The starting design is a 64-residue helical minibinder for a ricin B lectin domain-containing protein from Burkholderia.

Target sequence: MSQYIIEYAAQKNFAIGVTDKMAGKSVVLLDLRKNPDPSKYIWEVQDDFTIALHSSSDNLIIDAANLTDQSPLILSTYDPDNVTKTQKWRYKDSFFKNDTNTKYCIDLDNRKVSDGSTIWVYTSNGSPAQQWILSPYSSQFVEQLTNLK

Starting binder sequence: DLLEKLRELARIFFEENGGATDEKVEKAVDAFLKRKNVKTVEELREFGRKYLAEFQSIFAEFLQ

A model of the two together, with the target as the first chain:
């Protein structure tokens, strides 16, 4: 199973997610205690290094506007025949580094741990702002839990 | 009853994540109950709805 919650390593209950499940919308830090809908923060890390939003109706992946410092992360429509360099991210040693240019990684804007904080592209520096934990999402567990009577 | 539901949830979690044993299930359920003030099945469902990631992380401590 390649489904994950992508948690901010330095602070429990904060994870990469979205407030709107539409192409062009921002990918941000979510406080999971305030955001109970898991369809907004469950990701599939795919074999072509795209990170897809796990949703029954959406075909959206993590993208960046540009591969430059402070370029915000956004959702883009996934086209498996045309995956661009801003859409390919490799996870290793707590970092999501760009597949084409490992100088850049996924970074939390100024380590601002709050609901809705900007997540962007930034030059890799090893700081806590760039460290993420992949926590497995257990779909049968969640289904059973939501169907408790 | 609450305890039976928690055991079932833990078993499903571990079966999805490398296999369940009675020992893993009981330790995970005990850890959950010691850390969270959940007394009813309704409260368990509401906790899971609101704090899913925290719920899974408690059980995930016992994966190894």
């Amino acid at each position: 199973m390649s489904q994950y919650i992508i948690e901010y390593a330095a602070q429990k209950n904060f994870a990469i997610g979205v407030t709107d499940k539409m192409a062009g919308k921002s990918v941000v830090l979510l406080d999971l205690r305030k955001n109970p809908d898991p369809s907004k923060y469950i990701w599939e890390v795919q074999d072509d290094f795209t990170i897809a939003l796990h949703s029954s109706s959406d075909n959206l992946i993590i993208d960046a506007a540009n591969l430059t410092d402070q370029s915000p992360l956004i959702l883009s429509t996934y086209d498996p025949d045309n995956v661009t360099k801003t859409q390919k991210w490799r996870y290793k040693d707590s970092f999501f580094k760009n597949d084409t240019n490992t100088k850049y990684c996924i970074d939390l804007d100024n380590r601002k741990v709050s609901d809705g904080s900007t997540i962007w592209v930034y030059t890799s520096n090893g700081s806590p702002a760039q460290q993420w934990i992949l926590s497995p999402y257990s779909s049968q567990f969640v289904e059973q839990l939501t169907n408790l009577k | 009853d609450l305890l039976e539901k928690l055991r079932e949830l833990a078993r499903i979690f571990f079966e999805e994540n490398g296999g369940a044993t009675d020992e893993k299930v009981e330790k995970a359920v005990d850890a959950f109950l010691k850390r969270k003030n959940v007394k009813t099945v309704e409260e368990l469902r509401e906790f899971g709805r609101k704090y899913l990631a925290e719920f899974q992380s408690i059980f995930a401590e016992f994966l190894q």

Binder helices 1 and 4 lie against the target's C-terminal helix, where binder L9, I12, F13, F55, Q56 and F59 gather around target F141. Binder E16 hydrogen-bonds to the backbone at the start of that helix, and binder helix 3 meets target L148 just past its end. All structures and effects on binding here are a model's predictions, plausible but unmeasured.

Each mutant is compared with the parent sequence, meaning the best design so far. Substitutions are always in the binder.

## Position 12 in helix 1

Q: What does I12→V do?

A: It is predicted to be neutral. Binder I12 rests against target Q140, F141 and Q144. Valine, shorter by a carbon, loses Q144 but still reaches the others, which appears to be enough. The parent sequence keeps I12.

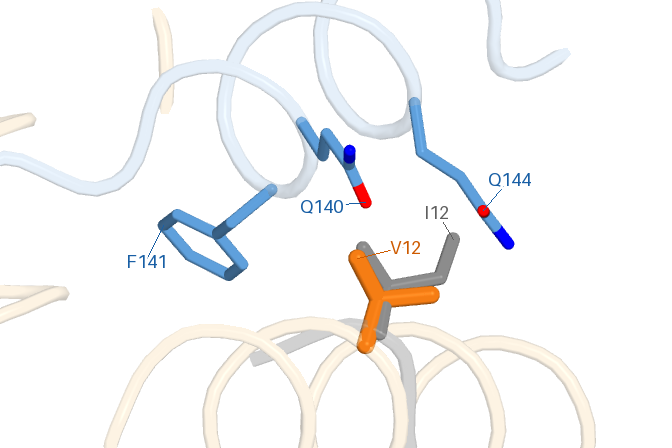
I12→V beside target Q140, F141 and Q144, with the old side chain in gray, the new one in orange and the target's residues in blue. In every panel, a dashed line is a polar contact in that particular model; the text goes by what most predictions agree on, which may be fewer bonds.

## Position 55 in helix 4

Q: How does the complex respond to F55→E?

A: The substitution is predicted to destabilize it severely. Binder F55 covers target F141 and L145, whereas the mutant cannot be placed reliably on the target. Glutamate probably fails because it trades a broad nonpolar ring for a charge that is costly to bury. F55 stays.

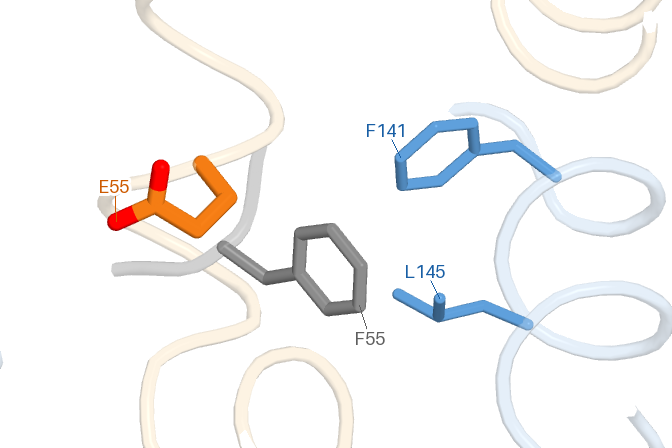
F55→E with target F141 and L145.

## Position 16 in helix 1

Q: What follows from E16→Y?

A: Predicted affinity decreases, and the binding arrangement becomes uncertain. Binder E16 lies against target S138 and Q140 and hydrogen-bonds to the backbone of S139, Q140 and F141. The first turn of a helix exposes NH groups that suit a carboxylate, and a bulky, uncharged tyrosine presumably cannot cap them as well. E16 is retained.

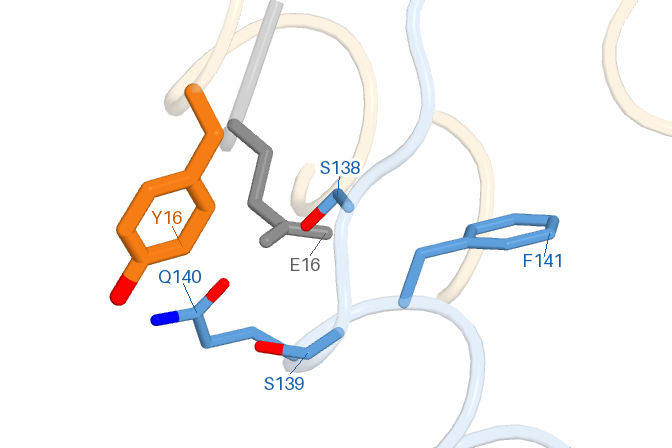
E16→Y with target S138, S139, Q140 and F141.

## Position 53 in helix 4

Q: What is the effect of A53→R?

A: It is predicted to stabilize the complex. Binder A53 only grazes target I5 and L32, while arginine lies against both and hydrogen-bonds to target N13. Its long stem and polar tip seem well matched to this mixed patch, which extends the interface beyond the target's helix.

Elsewhere, binder E16 gains a hydrogen bond to target S138 and loses the one to the F141 backbone, and binder N17 loses its bond to S138. This mutant becomes the parent sequence.

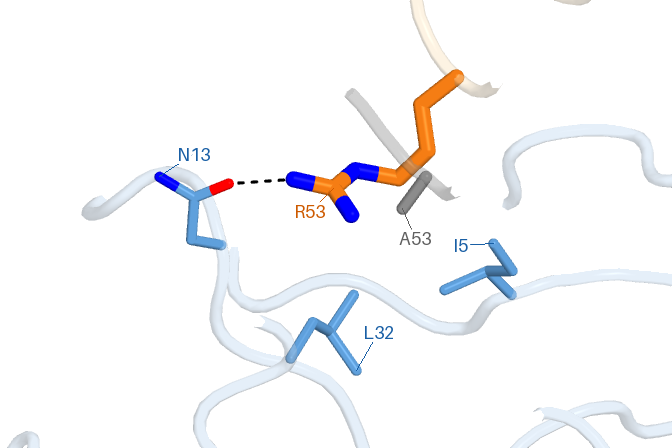
A53→R with target I5, N13 and L32.

## Positions 17 and 42

Q: How does N17→H + E42→A fare?

A: Predicted affinity increases. Binder N17, in the loop after helix 1, only skims the target in the parent sequence. Histidine sets its ring against target S2, P136 and Y137 and hydrogen-bonds to the Y137 backbone, while the backbone of binder E16 gains a bond to target S2.

Position 42, in helix 3, makes no lasting target contact with either side chain. The contacts point toward histidine, but the substitutions are not tested separately, so the credit belongs to the pair. Both are carried forward.

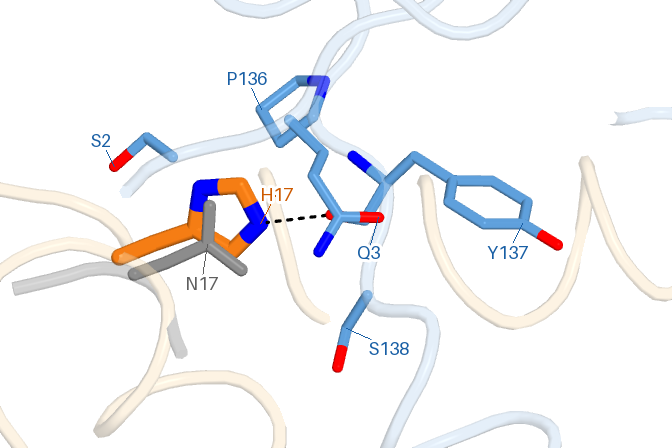
N17→H with target S2, Q3, P136, Y137 and S138.

## Positions 53 and 56

Q: What comes of R53→A + Q56→M?

A: The pair is predicted to be strongly deleterious. Alanine at 53 still touches target L32 but gives up I5 and the hydrogen bond to N13. Methionine at 56, also in helix 4, keeps glutamine's contacts with target Y137 and F141 but cannot make its bond to the S138 backbone.

Binder F13 and A60 also lose touch with target P136, and a new salt bridge from binder E54 to target R33 does not appear to compensate. This mutant alone cannot apportion the loss, and neither substitution is kept.

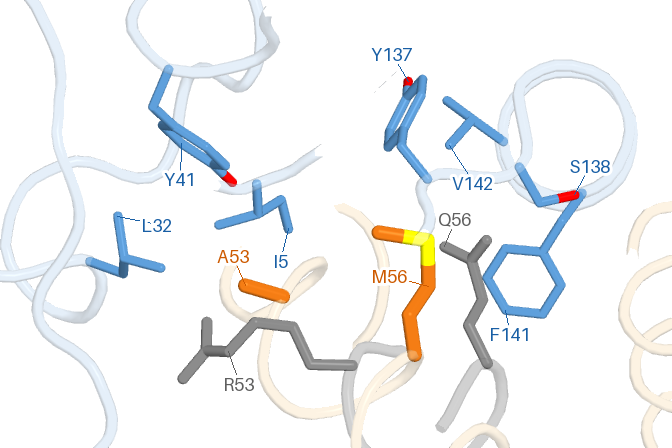
R53→A + Q56→M with target residues including I5, L32, Y137, S138 and F141.

## Serine at position 53

Q: What happens with R53→S?

A: Predicted affinity decreases sharply. Serine touches and hydrogen-bonds to target E7, but arginine's contacts with target I5, L32 and N13 disappear. Binder H17 also loses its bond to the target Y137 backbone. A short polar side chain apparently cannot span this patch, so R53 remains.

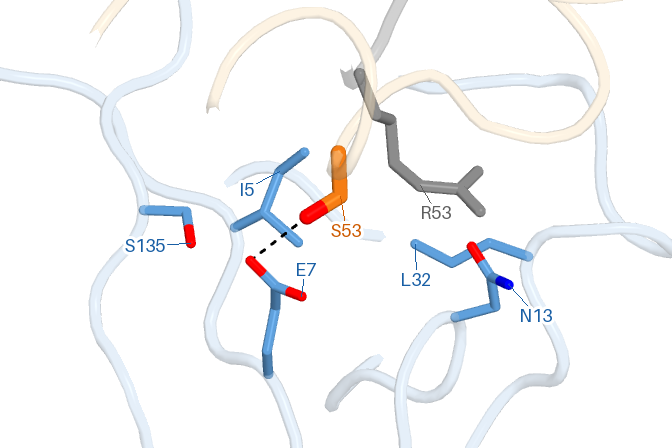
R53→S with target I5, E7, N13, L32 and S135.

## Position 56 in helix 4

Q: What does Q56→M do by itself?

A: It is predicted to be beneficial. Methionine lies against target Y137 and F141, as glutamine does, though the hydrogen bond to the S138 backbone is gone, as is the one from binder R45 to the target L148 backbone.

No new contact explains the gain, but a flexible nonpolar side chain may suit these aromatic neighbors better than an amide. The result also suggests that removing R53 drives the loss in R53→A + Q56→M. M56 joins the parent sequence.

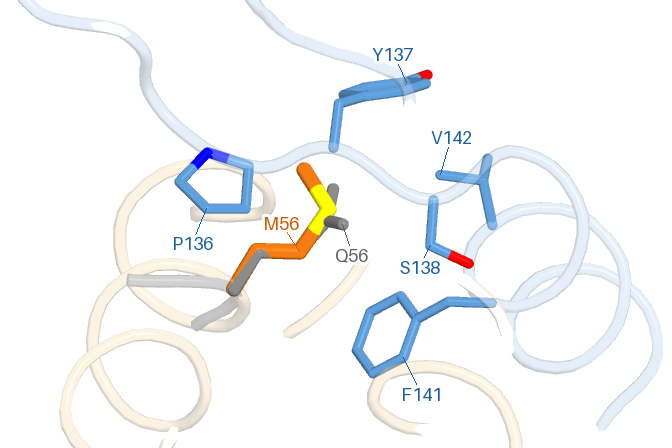
Q56→M with target P136, Y137, S138, F141 and V142.

## Lysine at position 53

Q: How does R53→K compare?

A: This mutant is predicted to destabilize the complex. Lysine keeps the positive charge and forms a salt bridge with target E7, yet it loses the contacts with target I5 and L32 and the bond to N13. Charge alone thus seems insufficient, and arginine's reach and flat, hydrogen-bonding tip probably matter. The parent sequence keeps R53.

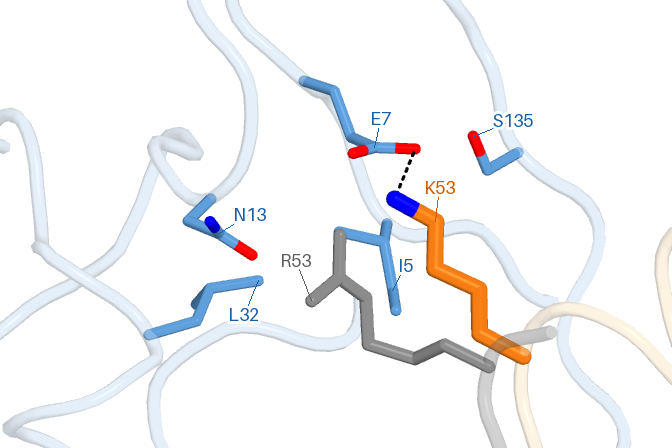
R53→K with target I5, E7, N13, L32 and S135.

## Positions 27 and 35

Q: What is the result of K27→E + R35→K?

A: Predicted affinity is essentially unchanged. Both positions are in binder helix 2 and have no persistent target contact before or after, which likely explains why even a charge reversal is tolerated. Binder R45 regains its bond to the target L148 backbone without evident benefit. Neither substitution is adopted.

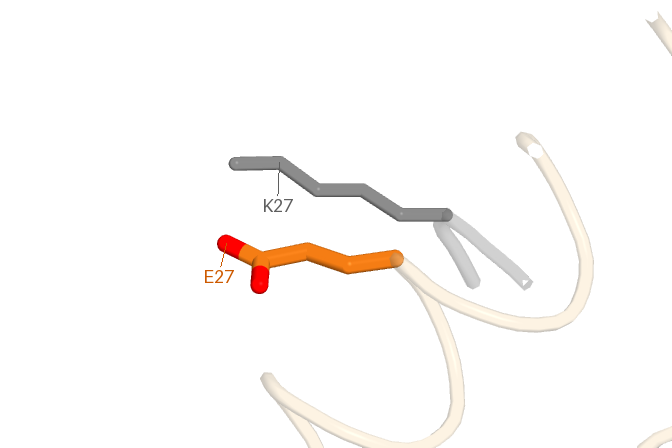
K27→E, with no target residue close enough to be drawn.

## Position 30 in helix 2

Q: What about D30→E?

A: The prediction is neutral. The side chain keeps its negative charge and grows by a carbon, and neither version engages the target steadily. The parent sequence is unchanged.

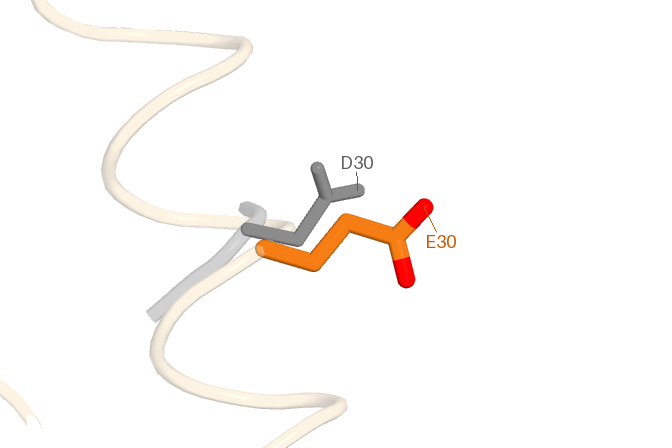
D30→E, with no target residue near enough to show.

## Positions 5 and 33

Q: How does K5→A + L33→K affect the complex?

A: The pair is predicted to leave its stability about the same. Binder K5, in helix 1, leans on target L148, which alanine hardly reaches. Position 33, in helix 2, has no steady target contact as leucine or lysine.

Binder E8 picks up target Q144 and binder R45 bonds to the L148 backbone, while binder F55 loses target L145. These shifts may be minor or may cancel. The pair is set aside.

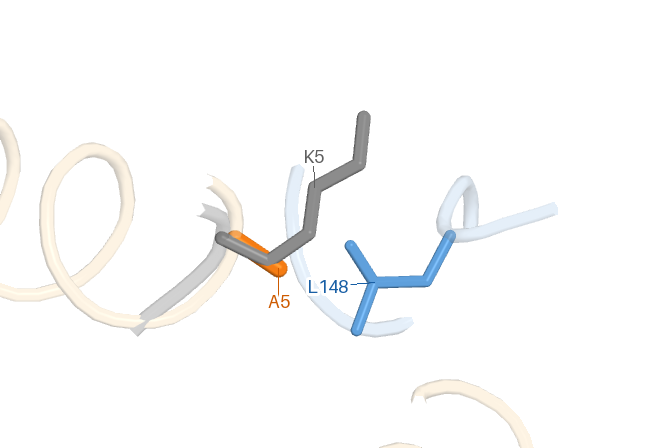
K5→A with target L148.

## Position 63 near the C-terminus

Q: What does L63→F bring?

A: It is predicted to be deleterious. Leucine and phenylalanine both contact target P136, so the larger ring finds no new partner. Binder H17 gains contacts with target Q3 and S138, but binder E16 loses its bonds to the backbone of target S139 and Q140. The extra bulk may nudge the binder enough to disturb that helix cap. L63 stays.

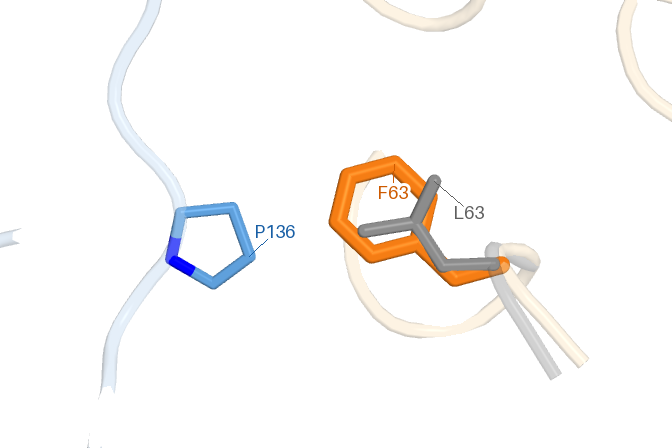
L63→F with target P136.

## Position 5 in helix 1

Q: What does K5→A do alone?

A: Predicted affinity holds roughly level. The contact with target L148 again fades, while binder E8 meets target Q144, and binder H17 touches target Y137 and bonds to the Q3 backbone. Together with the earlier pair, this suggests that the lysine is dispensable. With no clear gain, the parent sequence keeps K5.

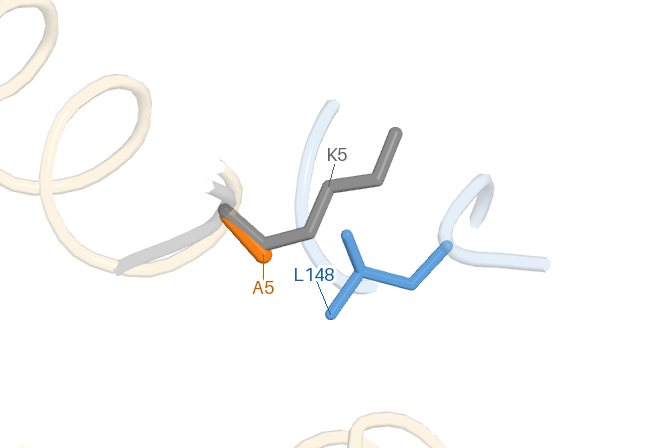
K5→A alone, with target L148.

## Position 59 in helix 4

Q: What is the outcome of F59→S?

A: Predicted affinity decreases steeply, and the model no longer settles on a trustworthy placement. Binder F59 sits against the ring of target F141. Small, polar serine would likely leave a gap in the nonpolar cluster there, and might loosen the binder's own core. F59 is retained.

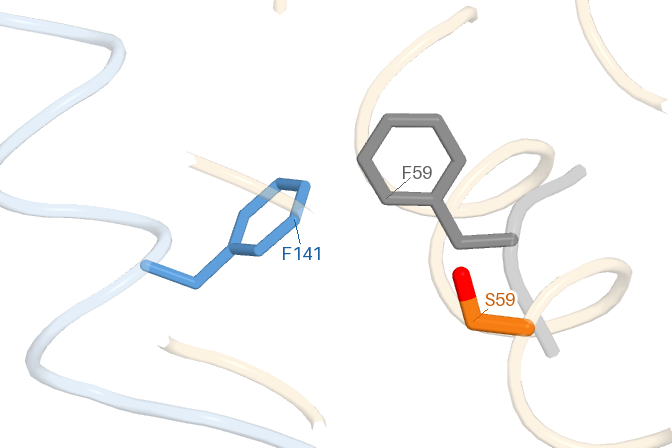
F59→S with target F141.

## Positions 13 and 16

Q: How does F13→I + E16→R turn out?

A: It is predicted to destabilize the complex greatly, leaving no dependable model of the interface. In the parent sequence, binder F13 contacts target S138 and F141. Binder E16 hydrogen-bonds to target S2, S138 and Q140 and to the backbone of S139 and Q140.

Isoleucine removes an aromatic ring, and arginine brings a positive charge to a helix end that favors a negative one. The latter reading fits E16→Y, but either substitution could be responsible. Neither is kept.

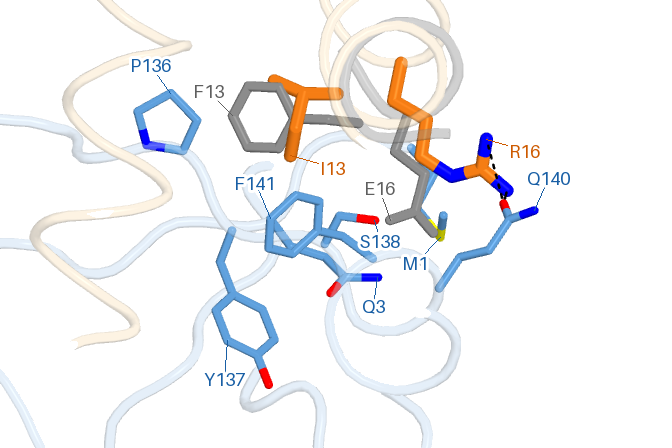
F13→I + E16→R with target residues including P136, Y137, S138, Q140 and F141.

## The resulting design

The best design carries N17→H + E42→A + A53→R + Q56→M. Its predicted affinity is far above that of the starting design, and its interface is modelled with confidence.

Final binder sequence: DLLEKLRELARIFFEEHGGATDEKVEKAVDAFLKRKNVKTVAELREFGRKYLREFMSIFAEFLQ

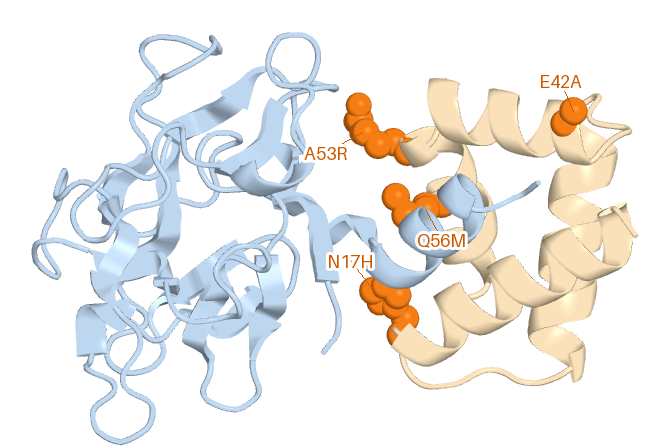
The whole final complex, with the target in pale blue, the binder in pale orange and the side chains that differ from the start as orange spheres.

## What this target wants

The predictions favor a nonpolar cluster around target F141. Binder F55 and F59 are central to it, joined by L9, F13 and L52, with methionine preferred to glutamine at 56. Binder V41, L44 and R45 cover target L148, though their roles are untested.

Around that cluster, the predictions favor glutamate at binder 16 to cap the target's helix, and arginine at 53 to span target I5 and L32 and bond to N13. Histidine at 17 fits near target P136 and Y137, with support only in combination with E42→A. Binder positions 5 and 12 tolerate the smaller side chains tried, and the helix 2 substitutions make little difference.

The predictions argue against charged or small polar residues in place of F55 and F59, losing the carboxylate at 16, and enlarging L63 to phenylalanine. They also disfavor exchanging R53 for alanine, serine or lysine, even when the replacement gains a hydrogen bond or salt bridge to target E7.